A methionine in a loop of the target, the PknH-like extracellular domain-containing protein from Streptomycetaceae, lies against both framework and CDR3 residues of the starting nanobody. No laboratory measurements are involved: every structure and every outcome comes from computational prediction.

Target sequence: MAPPHTQPVTHDVGLNECASVRGALTWQQQGYVSGFKTPAIQDSFTFADPAAAQQTYQSLLSAMKTCQDTSRTLQGNAHLSPDAEVAQTGTTADGAAFARRWTAVAGMSAPGPQTNHVYLVQRGNLLTVLQFPEFSDKGATYAPTDDRPALTALADRLTSASTTK

Starting nanobody: QVKLEESGGGSVQAGGSLRLSCAASGHIESNYAMGWFRQVPGKEREGVARIISDDGDTWYADSVRDRFTISQDNAKNTVYLQMNSLKLEDTAIYYCTLWYPRYFGSFFAKAVWGQGTQVTVSS

Folding the sequences together gives this model.
Amino acid sequence: MAPPHTQPVTHDVGLNECASVRGALTWQQQGYVSGFKTPAIQDSFTFADPAAAQQTYQSLLSAMKTCQDTSRTLQGNAHLSPDAEVAQTGTTADGAAFARRWTAVAGMSAPGPQTNHVYLVQRGNLLTVLQFPEFSDKGATYAPTDDRPALTALADRLTSASTTK
Amino acid sequence: QVKLEESGGGSVQAGGSLRLSCAASGHIESNYAMGWFRQVPGKEREGVARIISDDGDTWYADSVRDRFTISQDNAKNTVYLQMNSLKLEDTAIYYCTLWYPRYFGSFFAKAVWGQGTQVTVSS
Repeated sequence: MAPPHTQPVTHDVGLNECASVRGALTWQQQGYVSGFKTPAIQDSFTFADPAAAQQTYQSLLSAMKTCQDTSRTLQGNAHLSPDAEVAQTGTTADGAAFARRWTAVAGMSAPGPQTNHVYLVQRGNLLTVLQFPEFSDKGATYAPTDDRPALTALADRLTSASTTK
Repeated sequence: QVKLEESGGGSVQAGGSLRLSCAASGHIESNYAMGWFRQVPGKEREGVARIISDDGDTWYADSVRDRFTISQDNAKNTVYLQMNSLKLEDTAIYYCTLWYPRYFGSFFAKAVWGQGTQVTVSS
């Protein structure tokens, strides 16, 4: 587990090939081990006010909703089969979950279907993004019903951070 | 921006040898991989060989194992592919690539592709 680190934001922060965060005041990245025994990265951002955080959250939602087309275009440009799938798999009052999958590229990625899950949560001036793959041959098996409880837990962590100040 | 410069392609008779080189320059982060993919017109690109920069770990496609050897010169961010016992089916465009295998947030692990080098094996 890597220690967390926080830094001032001087540029857009790229999350993946589809989405970037713009306009944050601070950015903190933390590493974790997911319930699937895979690496997970949490990116946490603070904003000047709730409107700024909400605008960024909506921008990220829009970016992820077009992410299948973005990823398939990148696959085609690399002369690989454009088979990426991206779906919104959960929604709560404060967040959204997306599941992504694509065919492994031998030599470049691990064997078997490749996956990436993206959780976006925003409350007040705070936005958190959690990303992780699943290696379905180890540990717990992912189901879409896992997403809403995870989104709620992330949102509760933002509420706790807000009340300490 | 990472830039890849490829060299070493050409024509050779079956059973012969060629050596490909690829040099990376620009802003290169640590813990990258470099290697080659190849493409026959009308087919998808397929991985050939790659090496992980920090520990030298290698991977080869089954079709080239024991005939091709990948190596690196980390001081120059350069990789070499020694291609021995070449067969007609090795004819393809060979693309050098550099990516970050542990960067899981992006679809292609931030891969960069070279322009491609033709390798032609004749009988």

Numbering runs sequentially along each chain, not by an antibody scheme, and residues are the binder's unless assigned to the target. The methionine, target Met108, meets Phe37, Trp99, Ala111 and Trp113. Each mutant is built on and compared with the template, the best design so far.

## Mutant 1

The replacements are p.Arg50Pro, p.Phe104Leu and p.Phe107Val. Arg50 in CDR2 hydrogen-bonds to the target Gly107 backbone. In CDR3, Phe104 rests on target Pro39, Ile41 and Pro133, and Phe107 on target Gln75 and Trp102. Predicted binding is greatly reduced, and no reliable complex emerges. Proline may distort CDR2, or the smaller side chains may leave gaps.

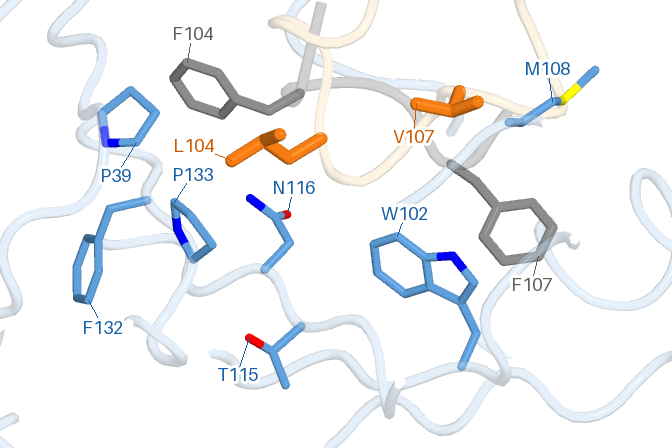
p.Phe104Leu and p.Phe107Val near target Pro39, Trp102 and Pro133, with old side chains gray, new ones orange and target residues blue. Dashes in these pictures mark polar contacts in a single prediction; a bond that most other predictions lack is treated as absent in the text.

## Mutant 2

This mutant combines p.Ile52Arg, p.Phe104Trp and p.Gly105Phe. Ile52 has no stable target contact, Phe104 covers the patch around target Pro39, and Gly105 bonds through its backbone to target Arg100. Predicted binding is improved, making this the template. Trp104 reaches target Asn116, Phe105 keeps the backbone bond and adds target Leu15 and Ile41, and Arg52 makes no lasting contact. Fuller burial of nonpolar surface is plausible, though no replacement is isolated.

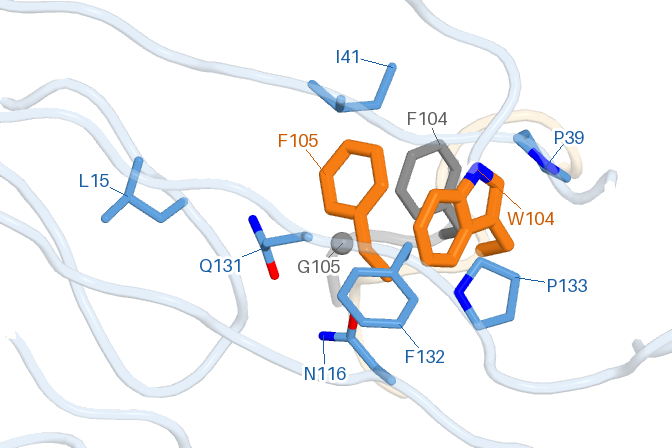
p.Phe104Trp and p.Gly105Phe with target Leu15, Pro39, Ile41 and Asn116.

## Mutant 3

p.Asn31Asp alters a CDR1 residue with no persistent target contact. Predicted binding is essentially unchanged, and the template stays. Asp31 also lies outside the interface, where its charge probably matters little.

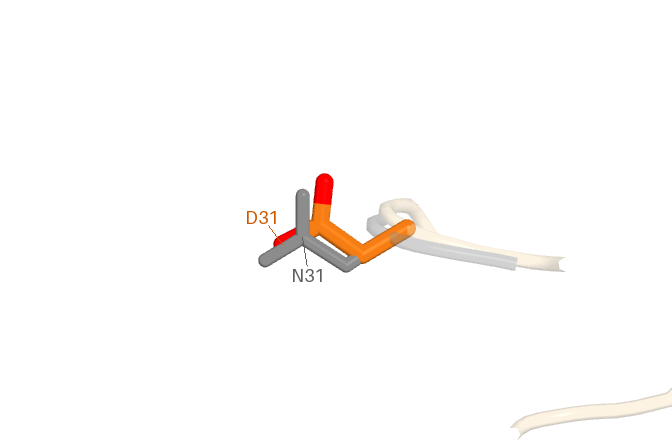
p.Asn31Asp, with no target residue close enough to draw.

## Mutant 4

CDR3 receives p.Tyr103Gly, p.Trp104Gly and p.Lys110Arg. Of the old residues, only Trp104 consistently touches the target, around Pro39 and Pro133. Predicted binding is reduced. None of the new residues holds a contact. Losing the indole is a likely cost, although adjacent glycines could also loosen the loop.

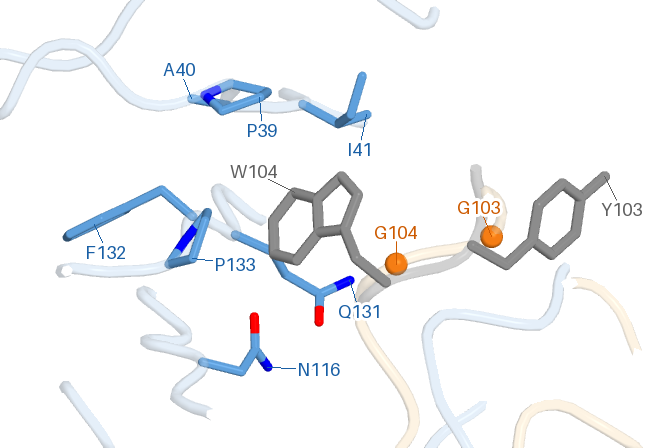
p.Trp104Gly and p.Tyr103Gly beside target Pro39, Ile41 and Pro133.

## Mutant 5

Tyrosines enter through p.Arg50Tyr, p.Trp59Tyr and p.Phe107Tyr. Arg50 and Trp59 contact target Gly107, while Phe107 lies against target Leu74, Gln75 and Trp102. The result is sharply reduced predicted binding, without a dependable pose. Altered CDR2 packing or a buried hydroxyl at 107 could be responsible.

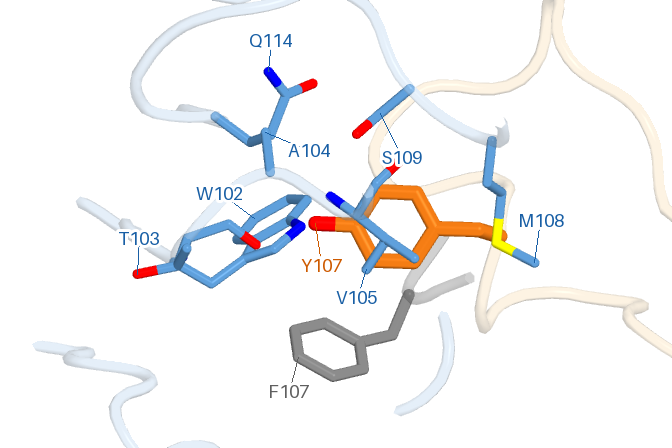
p.Phe107Tyr, laid onto the template's pose, near target Trp102, Val105 and Met108.

## Mutant 6

p.Ala111Ile enlarges a CDR3 residue that only grazes target Met108. Predicted binding is improved, and this becomes the template. Ile111 packs against the methionine, as Thr97 now does, and Trp104 gains a hydrogen bond to target Asn116. The larger aliphatic group probably fills space beside the methionine's nonpolar side chain.

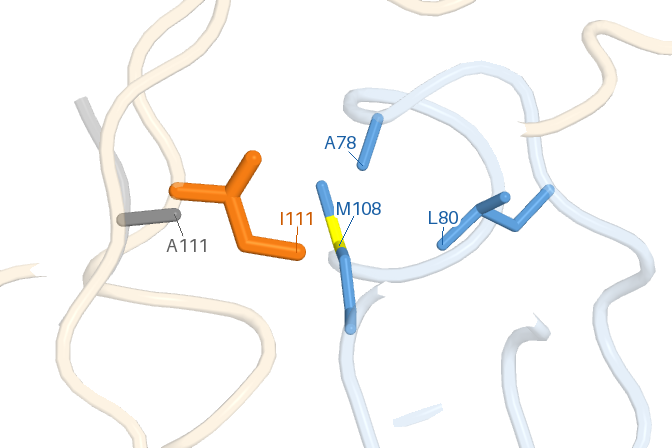
p.Ala111Ile with target Ala78, Leu80 and Met108.

## Mutant 7

In p.Ser106Arg, the outgoing serine touches target Asn16 and hydrogen-bonds to the target Glu17 backbone. This mutant shows reduced predicted binding. Arg106 bonds to the target Leu15 backbone and reaches target Gln131, but leaves Glu17. Its side chain seems too long for the short-range bond that serine makes.

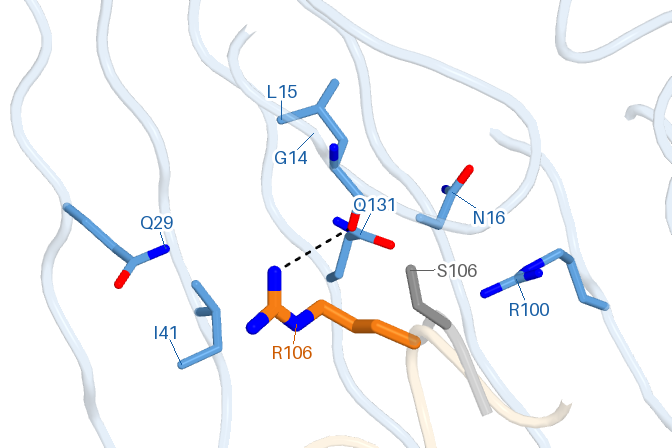
p.Ser106Arg among target Leu15, Asn16, Arg100 and Gln131.

## Mutant 8

Consecutive residues change with p.Ser106Asp, p.Phe107Gly and p.Phe108Trp. All bond to target Glu17 in the current template, where Phe107 now lies on target Val105 and Met108, and Phe108 on target Leu74, Leu80 and Trp102. Predicted binding is strongly reduced. Asp106 only brushes target Asn16, Gly107 loses its contacts, and Trp108 keeps much of the packing but not the bond. Detachment from Glu17, perhaps aided by charge repulsion from Asp106, may explain the loss.

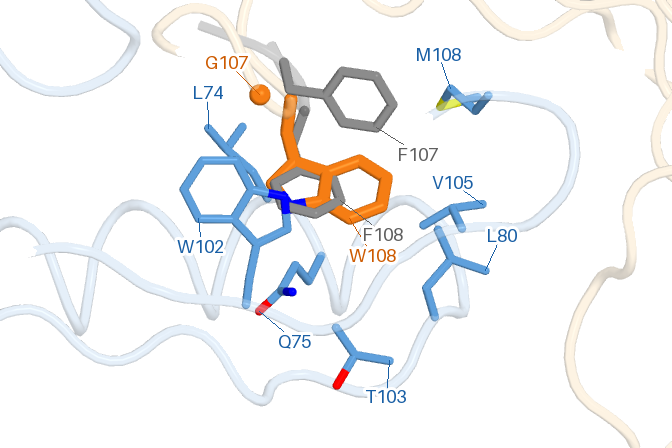
p.Phe108Trp and p.Phe107Gly near target Leu74, Leu80, Trp102 and Met108.

## Mutant 9

Here the replacements are p.Phe105Asn, p.Ser106Arg and p.Ala109Asn. Phe105 touches target Asn16 and Ile41, and all the old residues contact target Glu17. Predicted binding is reduced. Asn105 bonds to the target Leu15 backbone but gives up Ile41. Arg106 and Asn109 touch Glu17, yet its bonds to positions 105–107 disappear. Arg106 is unfavorable alone, so the other replacements' share is uncertain.

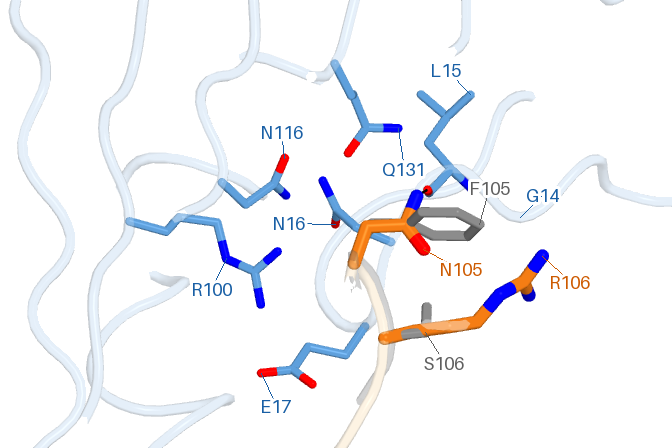
p.Phe105Asn and p.Ser106Arg beside target Leu15, Asn16 and Glu17.

## Mutant 10

p.Trp104Tyr exchanges the ring that covers target Pro39, Ile41, Phe132 and Pro133 and bonds to target Asn116. Predicted binding remains about the same, so Trp104 stays. Tyr104 retains both prolines and bonds to Asn116 through its backbone, while Phe105 spreads onto target Gln131 and Phe132. The neighboring ring apparently compensates for the smaller one.

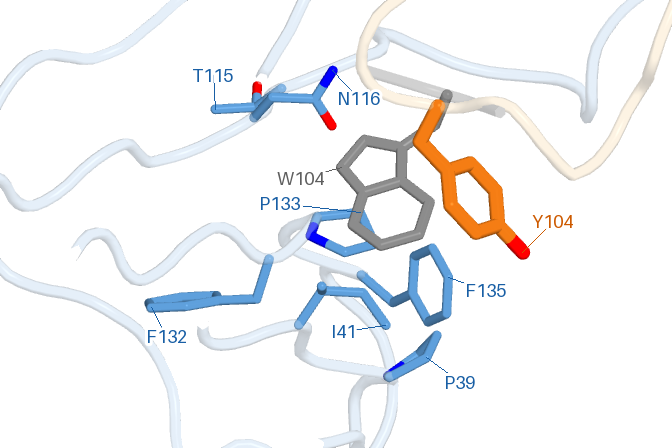
p.Trp104Tyr with target Pro39, Asn116, Phe132 and Pro133.

## Mutant 11

This mutant carries p.Arg50Leu, p.Phe105Val and p.Ser106Ile. Arg50 now just skims target Gly107, while Phe105 and Ser106 bond to target Glu17. Predicted binding is much reduced, with no trustworthy pose. Isoleucine cannot make serine's side-chain bond, and adjacent β-branched residues may strain the loop, but Leu50 could also contribute.

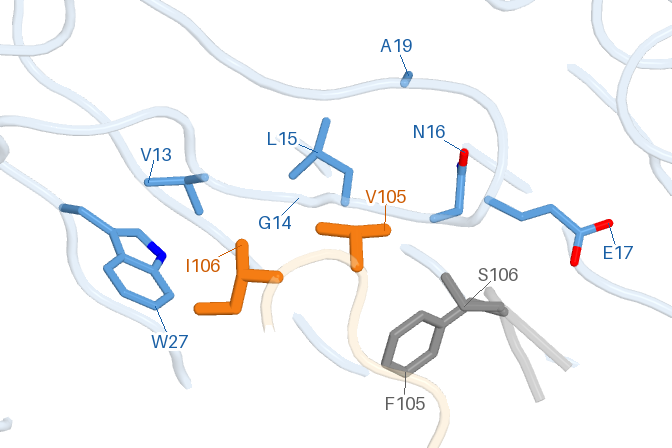
p.Phe105Val and p.Ser106Ile, laid onto the template's pose, near target Leu15, Asn16 and Glu17.

## Mutant 12

p.Phe107Arg replaces the ring lying on target Val105 and Met108, at a residue whose backbone bonds to target Glu17. A large reduction in predicted binding follows. Arg107 makes only glancing contact with Glu17 and Met108, and forms no salt bridge. A charged side chain is probably a poor match for this nonpolar surface.

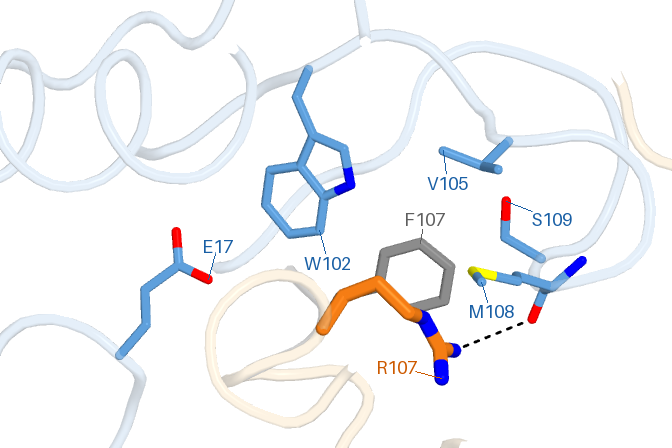
p.Phe107Arg with target Glu17, Val105 and Met108.

## Mutant 13

With p.Ile111Leu, the residue against target Met108 becomes its isomer. Predicted binding is effectively unchanged, and Ile111 is retained. Leu111 makes the same contact, suggesting that nonpolar bulk matters more than branching.

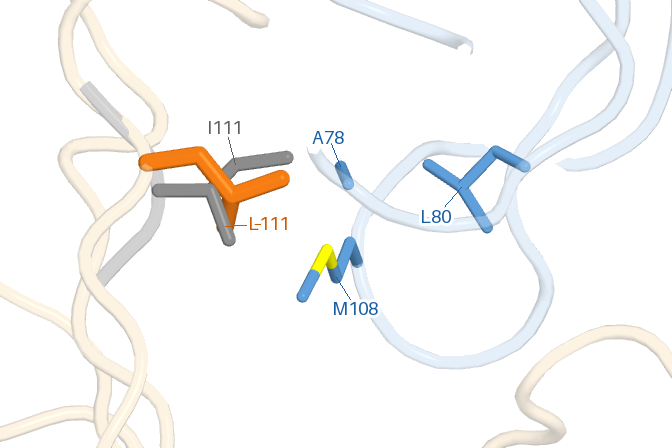
p.Ile111Leu beside target Ala78, Leu80 and Met108.

## Mutant 14

p.Trp59Ser removes the CDR2 indole resting on target Ala106 and Gly107. Predicted binding is severely reduced. Ser59 bonds to the target Gly107 backbone, but the pose shifts and Trp99 loses its bond to target Met108. A broad ring against this small-residue loop likely positions the binder in a way that a hydroxyl cannot.

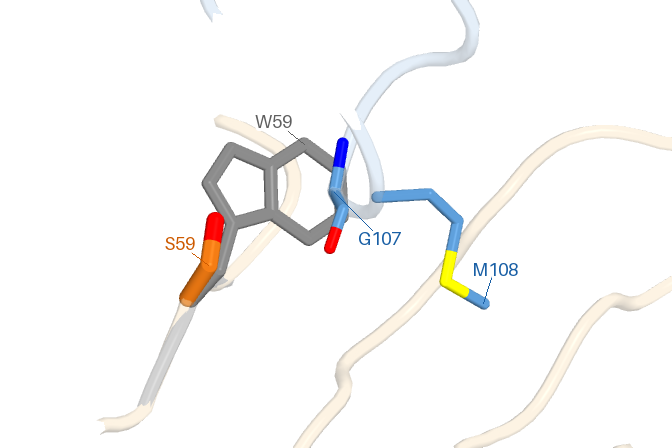
p.Trp59Ser, with the old binder laid onto the new pose, near target Gly107 and Met108.

## Mutant 15

p.Ser106Asn changes the serine that touches target Asn16 and bonds to the target Glu17 backbone. Predicted binding is about level with the template, which stays. Asn106 preserves both interactions, although Phe107 loses its bond to Glu17. Unlike arginine, a short neutral amide appears able to stand in for the hydroxyl.

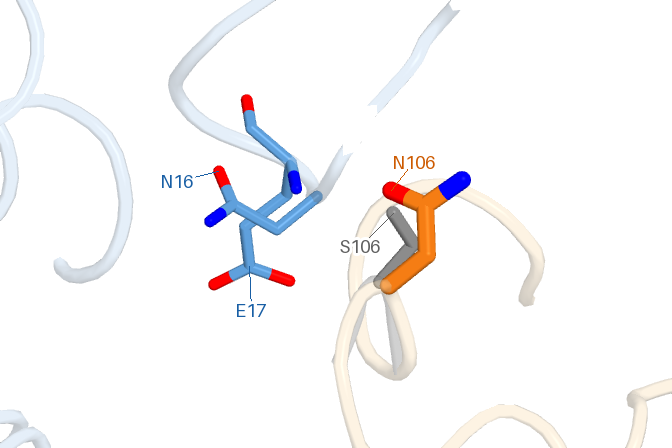
p.Ser106Asn with target Asn16 and Glu17.

## Mutant 16

In p.Trp99Pro, the original CDR3 residue lies against target Met108 and bonds to its backbone. Predicted binding is drastically reduced, and the binder cannot be placed reliably. Proline lacks both the indole's surface and its hydrogen-bond donor, and may also bend the base of CDR3.

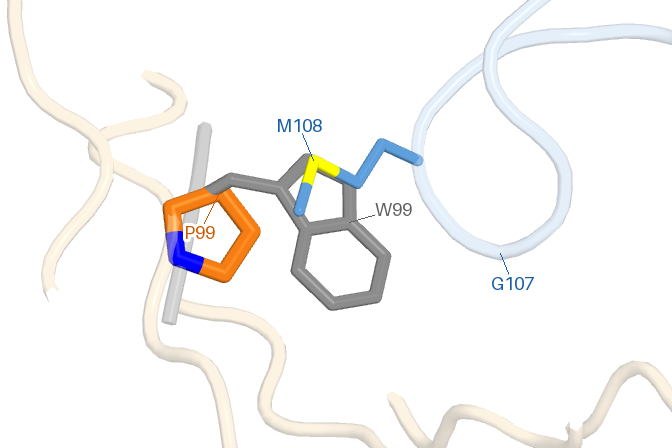
p.Trp99Pro near target Gly107 and Met108.

## Mutant 17

p.Ala109Val adds bulk to a residue touching target Glu17. The effect on predicted binding is a reduction. Val109 keeps that contact, but Phe105 and Phe107 lose their backbone bonds to Glu17. The branched side chain may push the loop out of alignment.

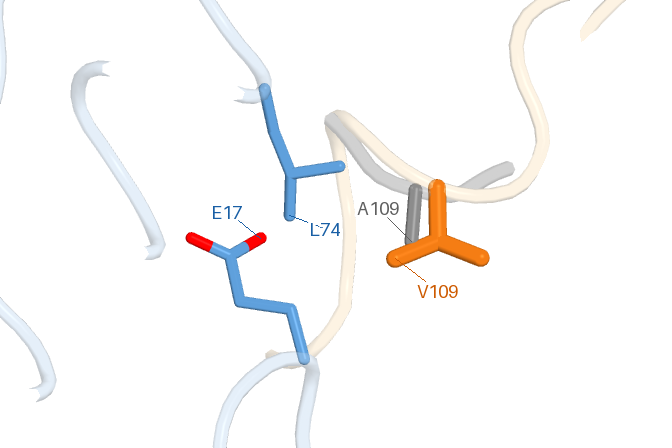
p.Ala109Val beside target Glu17 and Leu74.

## Mutant 18

The replacements are p.Trp99Leu, p.Phe105Trp and p.Ser106Pro. Trp99 bonds to target Met108, Phe105 to target Glu17 and Arg100, and Ser106 to target Glu17. Predicted binding is greatly reduced. Leu99 still touches Met108, Trp105 meets target Leu15 and Asn16, and Pro106 meets target Glu17 and Trp102, but all those hydrogen bonds vanish. Packing alone seems insufficient, though the individual effects are unresolved.

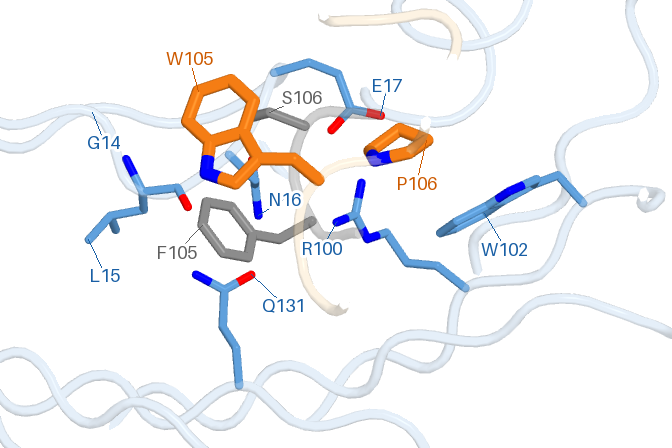
p.Phe105Trp and p.Ser106Pro among target Leu15, Glu17, Arg100 and Trp102.

## Overall design and target preferences

The best design is mutant 6, carrying p.Ile52Arg, p.Phe104Trp, p.Gly105Phe and p.Ala111Ile. Its predicted binding is greatly improved over the start, and its interface is modelled with confidence.

Final nanobody: QVKLEESGGGSVQAGGSLRLSCAASGHIESNYAMGWFRQVPGKEREGVARIRSDDGDTWYADSVRDRFTISQDNAKNTVYLQMNSLKLEDTAIYYCTLWYPRYWFSFFAKIVWGQGTQVTVSS

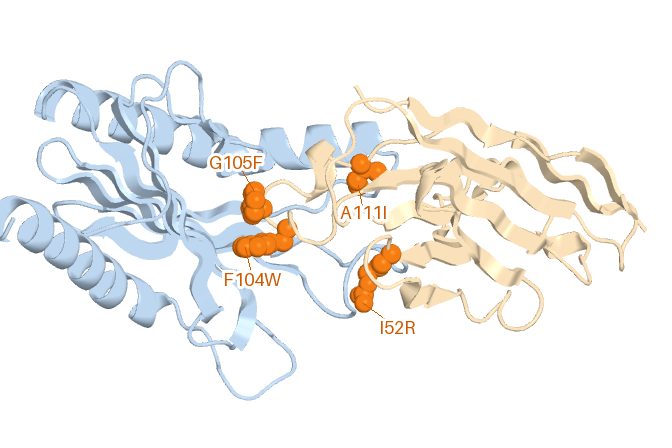
The final complex, with the target pale blue, the binder pale orange and side chains differing from the start as orange spheres.

The predictions favor a nonpolar enclosure around target Met108 and its loop: tryptophans at binder positions 59 and 99, phenylalanine at 107, and isoleucine or leucine at 111. They also favor tryptophan or tyrosine at 104, over target Pro39 and Pro133. Phe105 against target Ile41 and Phe108 against target Leu74 and Trp102 complete the aromatic surface, although neither is tested alone.

Beside target Glu17, the predictions favor preserving the hydrogen bonds of binder residues 105–108, with serine or asparagine at 106 and alanine at 109. The replacements to avoid are arginine at 106 or 107, valine at 109, serine at 59 and proline at 99.